# Side-chain recognition between a minibinder and a DUF1428 protein

The target is a DUF1428 domain-containing protein from Pseudomonadota.

Target sequence: MYVDGFVLPLNEARLSDYTAMAELFARKAQALGALGTVEALGDGLEHGHTTDFFRAVQAEDGENVVFSFMLWPDKATRDAGWERLMGDPELQPGPQGMPFDGKRMFWGGFKPIVSAIELK

Starting minibinder: SSGGGVSNAISSIFMFKLFVFFVSILRDRAKTSPEKFERMIRTMLKVPGPFFRSNVDAYADRASPAEKKVLAAILRAVDEKEAQ

Predicted structure:
Amino acid sequence: MYVDGFVLPLNEARLSDYTAMAELFARKAQALGALGTVEALGDGLEHGHTTDFFRAVQAEDGENVVFSFMLWPDKATRDAGWERLMGDPELQPGPQGMPFDGKRMFWGGFKPIVSAIELK
Amino acid sequence: SSGGGVSNAISSIFMFKLFVFFVSILRDRAKTSPEKFERMIRTMLKVPGPFFRSNVDAYADRASPAEKKVLAAILRAVDEKEAQ
Repeated sequence: MYVDGFVLPLNEARLSDYTAMAELFARKAQALGALGTVEALGDGLEHGHTTDFFRAVQAEDGENVVFSFMLWPDKATRDAGWERLMGDPELQPGPQGMPFDGKRMFWGGFKPIVSAIELK
Repeated sequence: SSGGGVSNAISSIFMFKLFVFFVSILRDRAKTSPEKFERMIRTMLKVPGPFFRSNVDAYADRASPAEKKVLAAILRAVDEKEAQ
């Protein structure tokens, strides 16, 4: 199993639009062999003394944090899936869209060291 | 733009998610298969993507030396396509 993770700030006024796109993205990833996707909105996240989720993404006033991850059966399936998703026209911005400033999002790939999830 | 309610700002978030993992795969291919690396770049350029330069710019501050080479290759391929 392989895990891809993301953390990003999100204004909750955009949550409806974010959820719709996340659902589309999840359906397409599962069609390509992803085992599952979670998009999770912060629920009473605390501000830490040294670090926290807000500091990690430089959240601005009024922003919450999204924690998301995608599960793949193996890295080869994950690599093929991301390549195919990159070329999917339904995932592209519209012709008059503005670029996303990704400087406050962070991401990474992870190898699970414990996996206690029903995988089907 | 859609009656479905997804804004272009949100679509750009998911496009950047795709871009960052595509760069990670290109980085690995650059080490193991230059032929596959070049095929992936050509495949990427078949997709109309007005945001490749802005995605590169957003990634660049956090790119490793190996990833910076990948980003430079992406920009070079975009420049060459636009010159045609």

All structures and effects on binding described here are computed, not measured, and rest on how a structure prediction model judges the interface.

## Along the target's loop and Lys103

The first mutant has alanine in place of Ser12, in the binder's first helix, and scores about level with the starting design. Serine hydrogen-bonds to the backbone of target Met98 and rests against target Phe100. Alanine, with no hydroxyl, keeps only the Phe100 contact, which suggests that the hydrogen bond adds little. Ser12 stays.

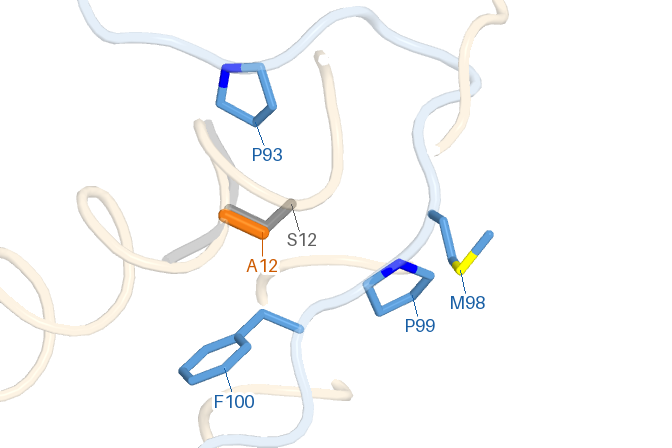
Alanine (orange) in place of Ser12 (gray), with target residues Pro93, Met98, Pro99 and Phe100 in blue. The close-ups each come from a single predicted structure, whose polar contacts are dashed; some don't hold up in repeat predictions, and the text doesn't count them.

Arginine in place of the binder's neighboring Ser11 is expected to enhance affinity. Serine touches target Pro93; arginine preserves that contact and also hydrogen-bonds to the backbone of target Glu90. Its length probably helps, carrying a donor to the end of a target helix, where carbonyl oxygens often lack partners. This mutant becomes the best design so far.

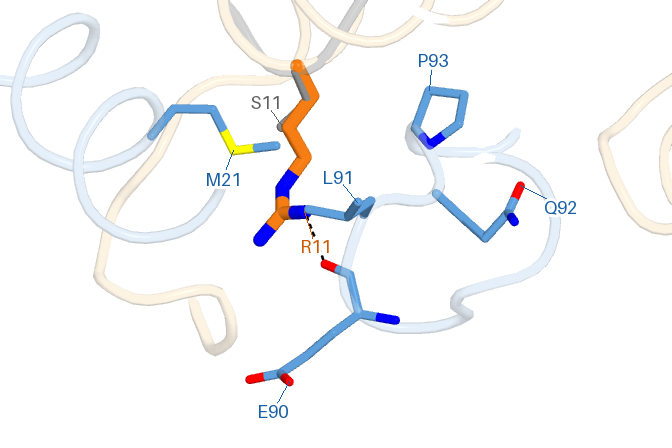
Arginine in place of Ser11, with target Met21, Glu90, Leu91, Gln92 and Pro93.

With alanine in place of Asp57, in the binder's third helix, the modelled interface is essentially as good as before. Both side chains only graze target Lys103, so the aspartate's negative charge seems to contribute little here. The mutation is not kept.

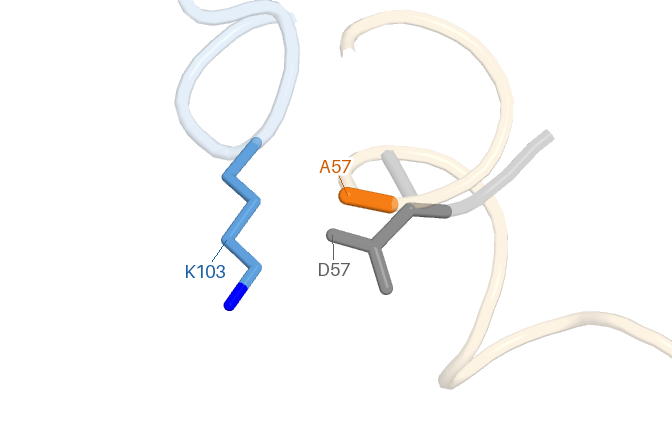
Alanine in place of Asp57, with target Lys103.

## Around the target's Trp82

Threonine in place of Phe21, in the binder's first helix, is favored by the calculation. The phenylalanine ring lies against target Asp4, Phe6, Trp82, Trp107 and Gly108, whereas threonine reaches only Trp82. Lost contacts do not by themselves explain a gain. The ring may crowd the site or shield the charged Asp4 from water. Thr21 joins Arg11 in the best design so far.

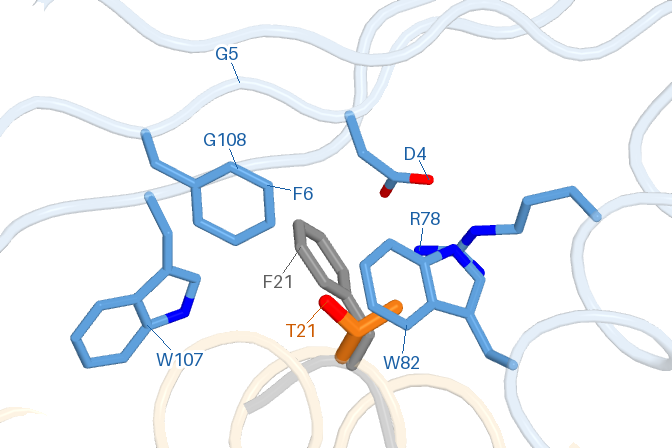
Threonine in place of Phe21, with target residues including Asp4, Phe6, Arg78, Trp82 and Trp107.

A turn earlier in that helix, methionine in place of Leu18 leaves predicted affinity about the same. Leucine sits among target Phe25, Trp82, Leu85 and Met86, and methionine keeps these partners while extending to Leu91. Meanwhile the binder's Met15 loses touch with Leu91, so the change may amount to a trade of hydrophobic contacts. Leu18 is retained.

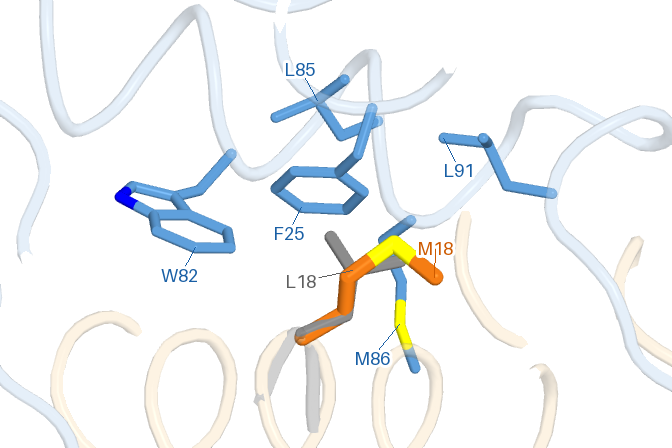
Methionine in place of Leu18, with target Phe25, Trp82, Leu85, Met86 and Leu91.

## The backbone around the target's Gly102

Glutamine in place of Ala58, in the binder's third helix, is neither favored nor disfavored. Like alanine, it lies against target Gly102, and it adds hydrogen bonds to the backbone of target Phe100, Gly102 and Lys103. Such bonds replace ones made with water, which may be why they bring no net advantage. Ala58 remains.

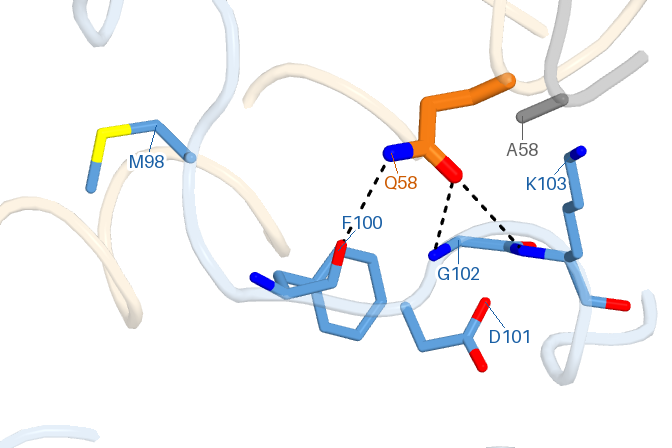
Glutamine in place of Ala58, with target Met98 and Phe100 through Lys103.

The mutant with aspartate in place of Phe16, in the binder's first helix, scores below the best design so far. Phenylalanine nestles against target Phe100, Gly102, Met105 and Trp107. Aspartate still touches Phe100 and Gly102 and hydrogen-bonds to the backbone of target Asp101 and Gly102, but it gives up Met105 and Trp107. The binder's Ile13 also parts from Phe100. The new polar bonds apparently cannot repay the loss of an aromatic ring from a largely nonpolar site, and Phe16 is kept.

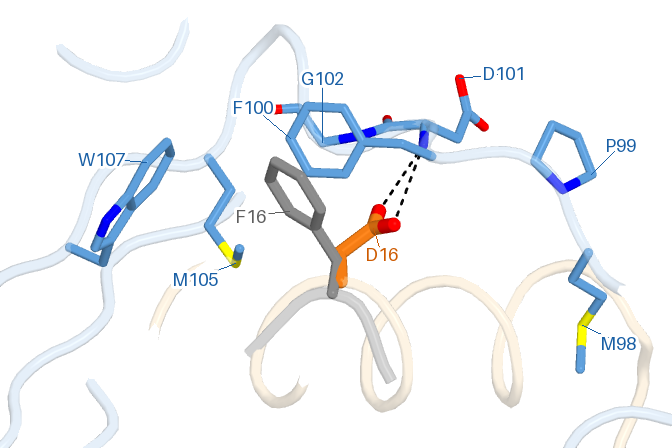
Aspartate in place of Phe16, with target residues including Phe100, Asp101, Gly102, Met105 and Trp107.

## The flanks at the target's Glu83 and Trp107

Lysine in place of Arg39, in the binder's second helix, makes no appreciable difference to the calculation. Arginine forms a salt bridge with target Glu83, while lysine, despite its like charge, finds no lasting partner on the target. This bridge appears dispensable, although Arg39 stays in the design.

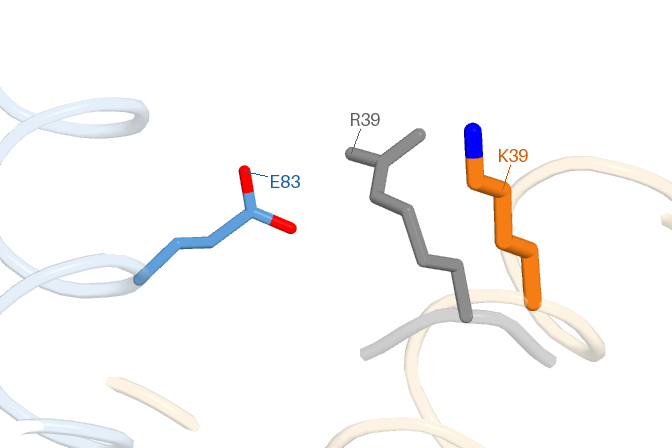
Lysine in place of Arg39, with target Glu83.

With glutamate in place of Tyr59, in the binder's third helix, the modelled interface deteriorates sharply. Tyrosine leans on target Trp107, but glutamate makes no stable contact with the target. Other contacts shift too: binder Ala58 leaves target Gly102, and binder Asn8 and Ser24 lose their hydrogen bonds to target Gly94 and Arg78. The aromatic pairing may therefore help to seat the whole binder. Tyr59 is retained.

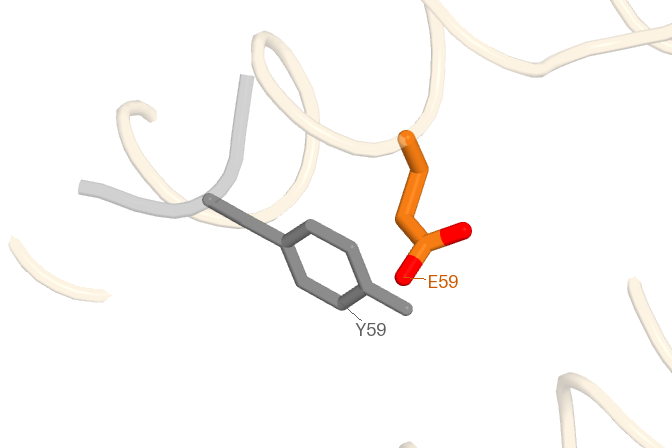
Glutamate in place of Tyr59, with the earlier binder laid onto the new pose.

## From the target's Met86 into the adjoining loop

Aspartate in place of Asn8, early in the binder's first helix, is expected neither to help nor to hurt. Asparagine touches target Gly94 and hydrogen-bonds to its backbone, whereas aspartate merely brushes Gly94, Gln96 and Pro99. As at binder position 12, a hydrogen bond to this loop seems to be worth little. The design keeps Asn8.

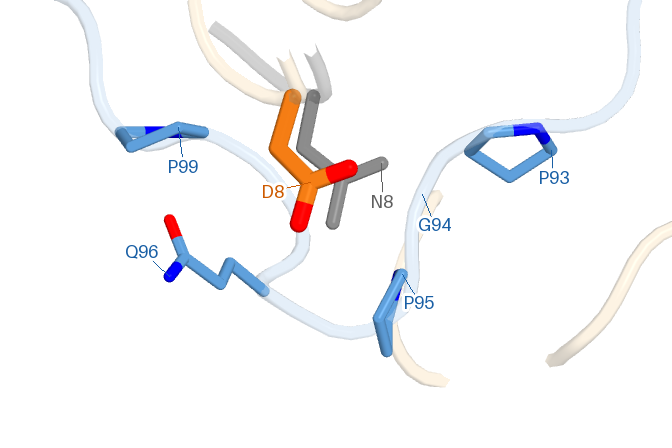
Aspartate in place of Asn8, with target Pro93 through Gln96 and Pro99.

Serine in place of Phe22, farther along the same helix, scores above the best design so far. Phenylalanine presses against target Glu83 and Met86, while serine scarcely reaches Met86, which now meets the binder's Thr43. One possible reading is that removing the ring lets the binder's second helix settle against the target; another is that Glu83 is better off without a bulky nonpolar neighbor. Ser22 is carried forward with Arg11 and Thr21.

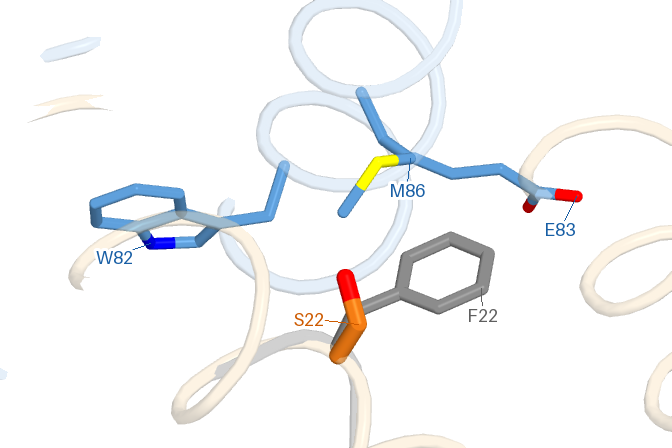
Serine in place of Phe22, with target Trp82, Glu83 and Met86.

The calculation is indifferent to valine in place of Phe51, in the binder's third helix. Phenylalanine spans target Pro93 and Met98, and the shorter valine touches only Pro93. Contacts gained elsewhere, such as binder Met15 with target Met86, may offset the loss. Phe51 stays.

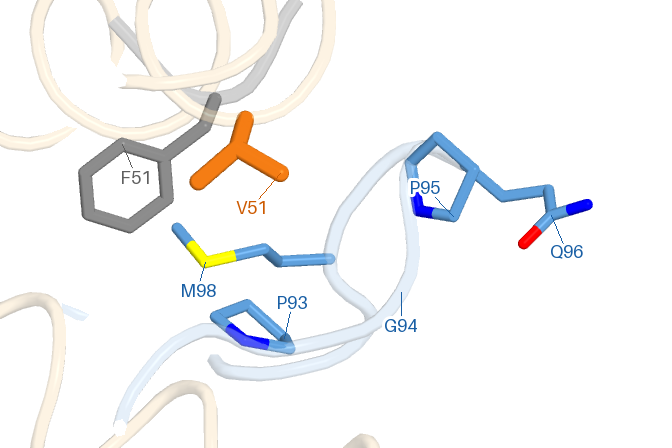
Valine in place of Phe51, with target Pro93 through Gln96 and Met98.

## The hydrophobic center and its rim

Methionine in place of Ile13, in the binder's first helix, scores on a par with the best design so far. Isoleucine contacts target Leu8, Tyr18 and Phe100, and methionine adds Leu10 to these. The site seems to accept either hydrophobic shape, with the extra reach perhaps balanced by the cost of ordering a more flexible chain. Ile13 is kept.

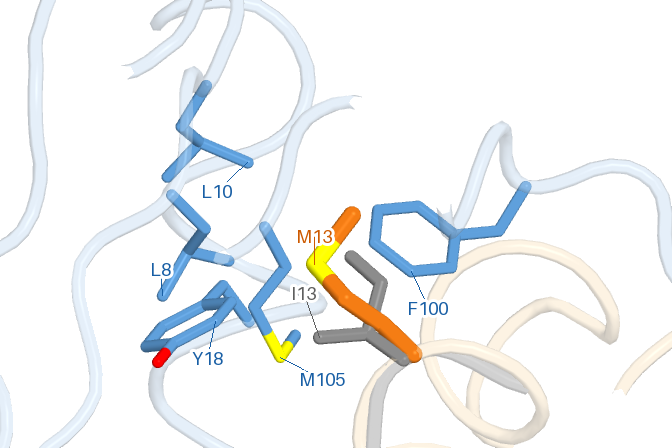
Methionine in place of Ile13, with target Leu8, Leu10, Tyr18, Phe100 and Met105.

Lysine in place of Met40, in the binder's second helix, is expected to reduce affinity greatly. Methionine lies against target Glu83, and lysine does the same while forming a salt bridge with it. However, binder Arg39 loses its own bridge to Glu83, and target Met86 exchanges binder Thr43 for binder Phe52. Since losing the Arg39 bridge is harmless in the mutant with lysine at position 39, it is unlikely to be the whole cause. More plausibly, position 40 is partly buried and accommodates a charge poorly. Met40 remains.

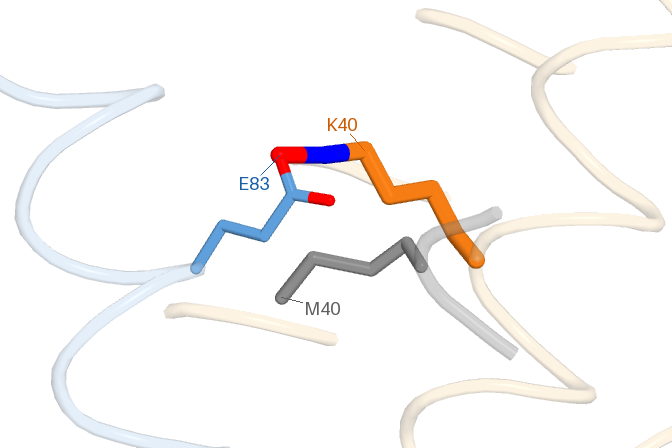
Lysine in place of Met40, with target Glu83.

Predicted affinity hardly moves with leucine in place of the binder's Ala58. Leucine keeps alanine's contact with target Gly102 and extends to Lys103. Alanine, glutamine and leucine all fare alike here, which suggests an edge position with spare room and little to gain from filling it. The mutation is not adopted.

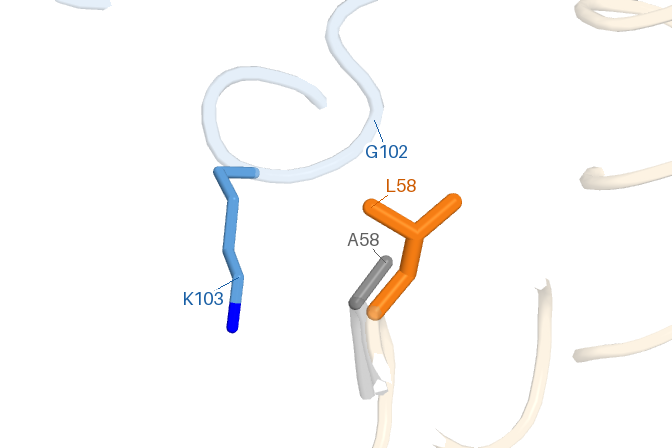
Leucine in place of Ala58, with target Gly102 and Lys103.

Glutamine in place of Asn55, also in the binder's third helix, scores much the same as the best design so far. Neither amide holds a persistent contact with the target, so the longer side chain has little evident means of affecting the interface. Asn55 stays.

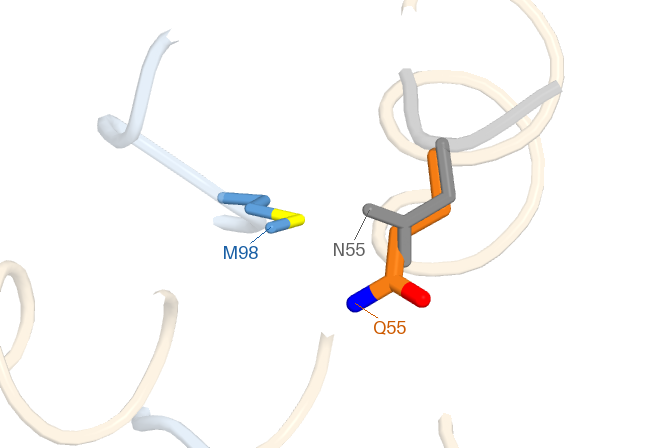
Glutamine in place of Asn55, with target Met98.

## The interface as a whole

The best design overall has arginine in place of Ser11, threonine in place of Phe21 and serine in place of Phe22. It scores far above the starting design, and its interface is predicted with confidence.

Final sequence: SSGGGVSNAIRSIFMFKLFVTSVSILRDRAKTSPEKFERMIRTMLKVPGPFFRSNVDAYADRASPAEKKVLAAILRAVDEKEAQ

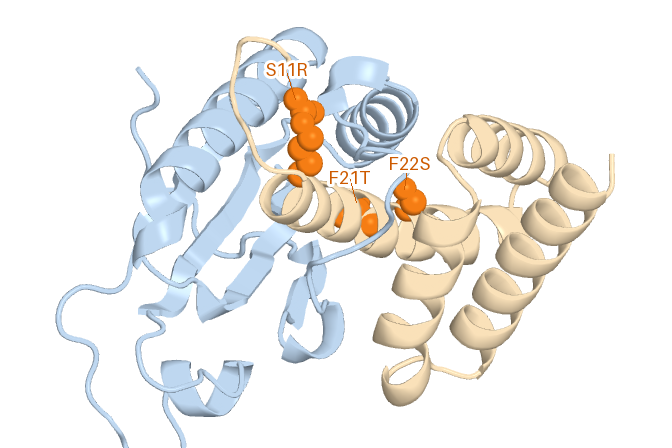
The final complex, with the target in pale blue, the binder in pale orange and the side chains of Arg11, Thr21 and Ser22 as orange spheres.

The predictions favor a binder whose first helix presents a hydrophobic face, made of Ile10, Ile13, Phe14, Met15, Phe16 and Leu18, to a target surface that includes Tyr18, Phe25, Trp82 and Phe100. Amid these, binder Lys17 pairs with target Glu39, though no mutant tests its worth. The clearest preferences among the retained residues are for the aromatic Phe16 and Tyr59 against target Trp107 and the nonpolar Met40 beside target Glu83. Each is compared only with a charged replacement, so other uncharged side chains might also serve.

The calculations also favor a long hydrogen-bond donor at binder position 11, reaching the backbone of target Glu90, and small polar residues at positions 21 and 22. Positions 13, 18 and 51 tolerate the alternative hydrophobic side chains tried, and the changes at 8, 12, 39, 55, 57 and 58 matter little. The choices predicted to hurt are phenylalanine at 21 or 22, an acidic residue at 16 or 59, and lysine at 40, even where the replacement brings a new hydrogen bond or salt bridge.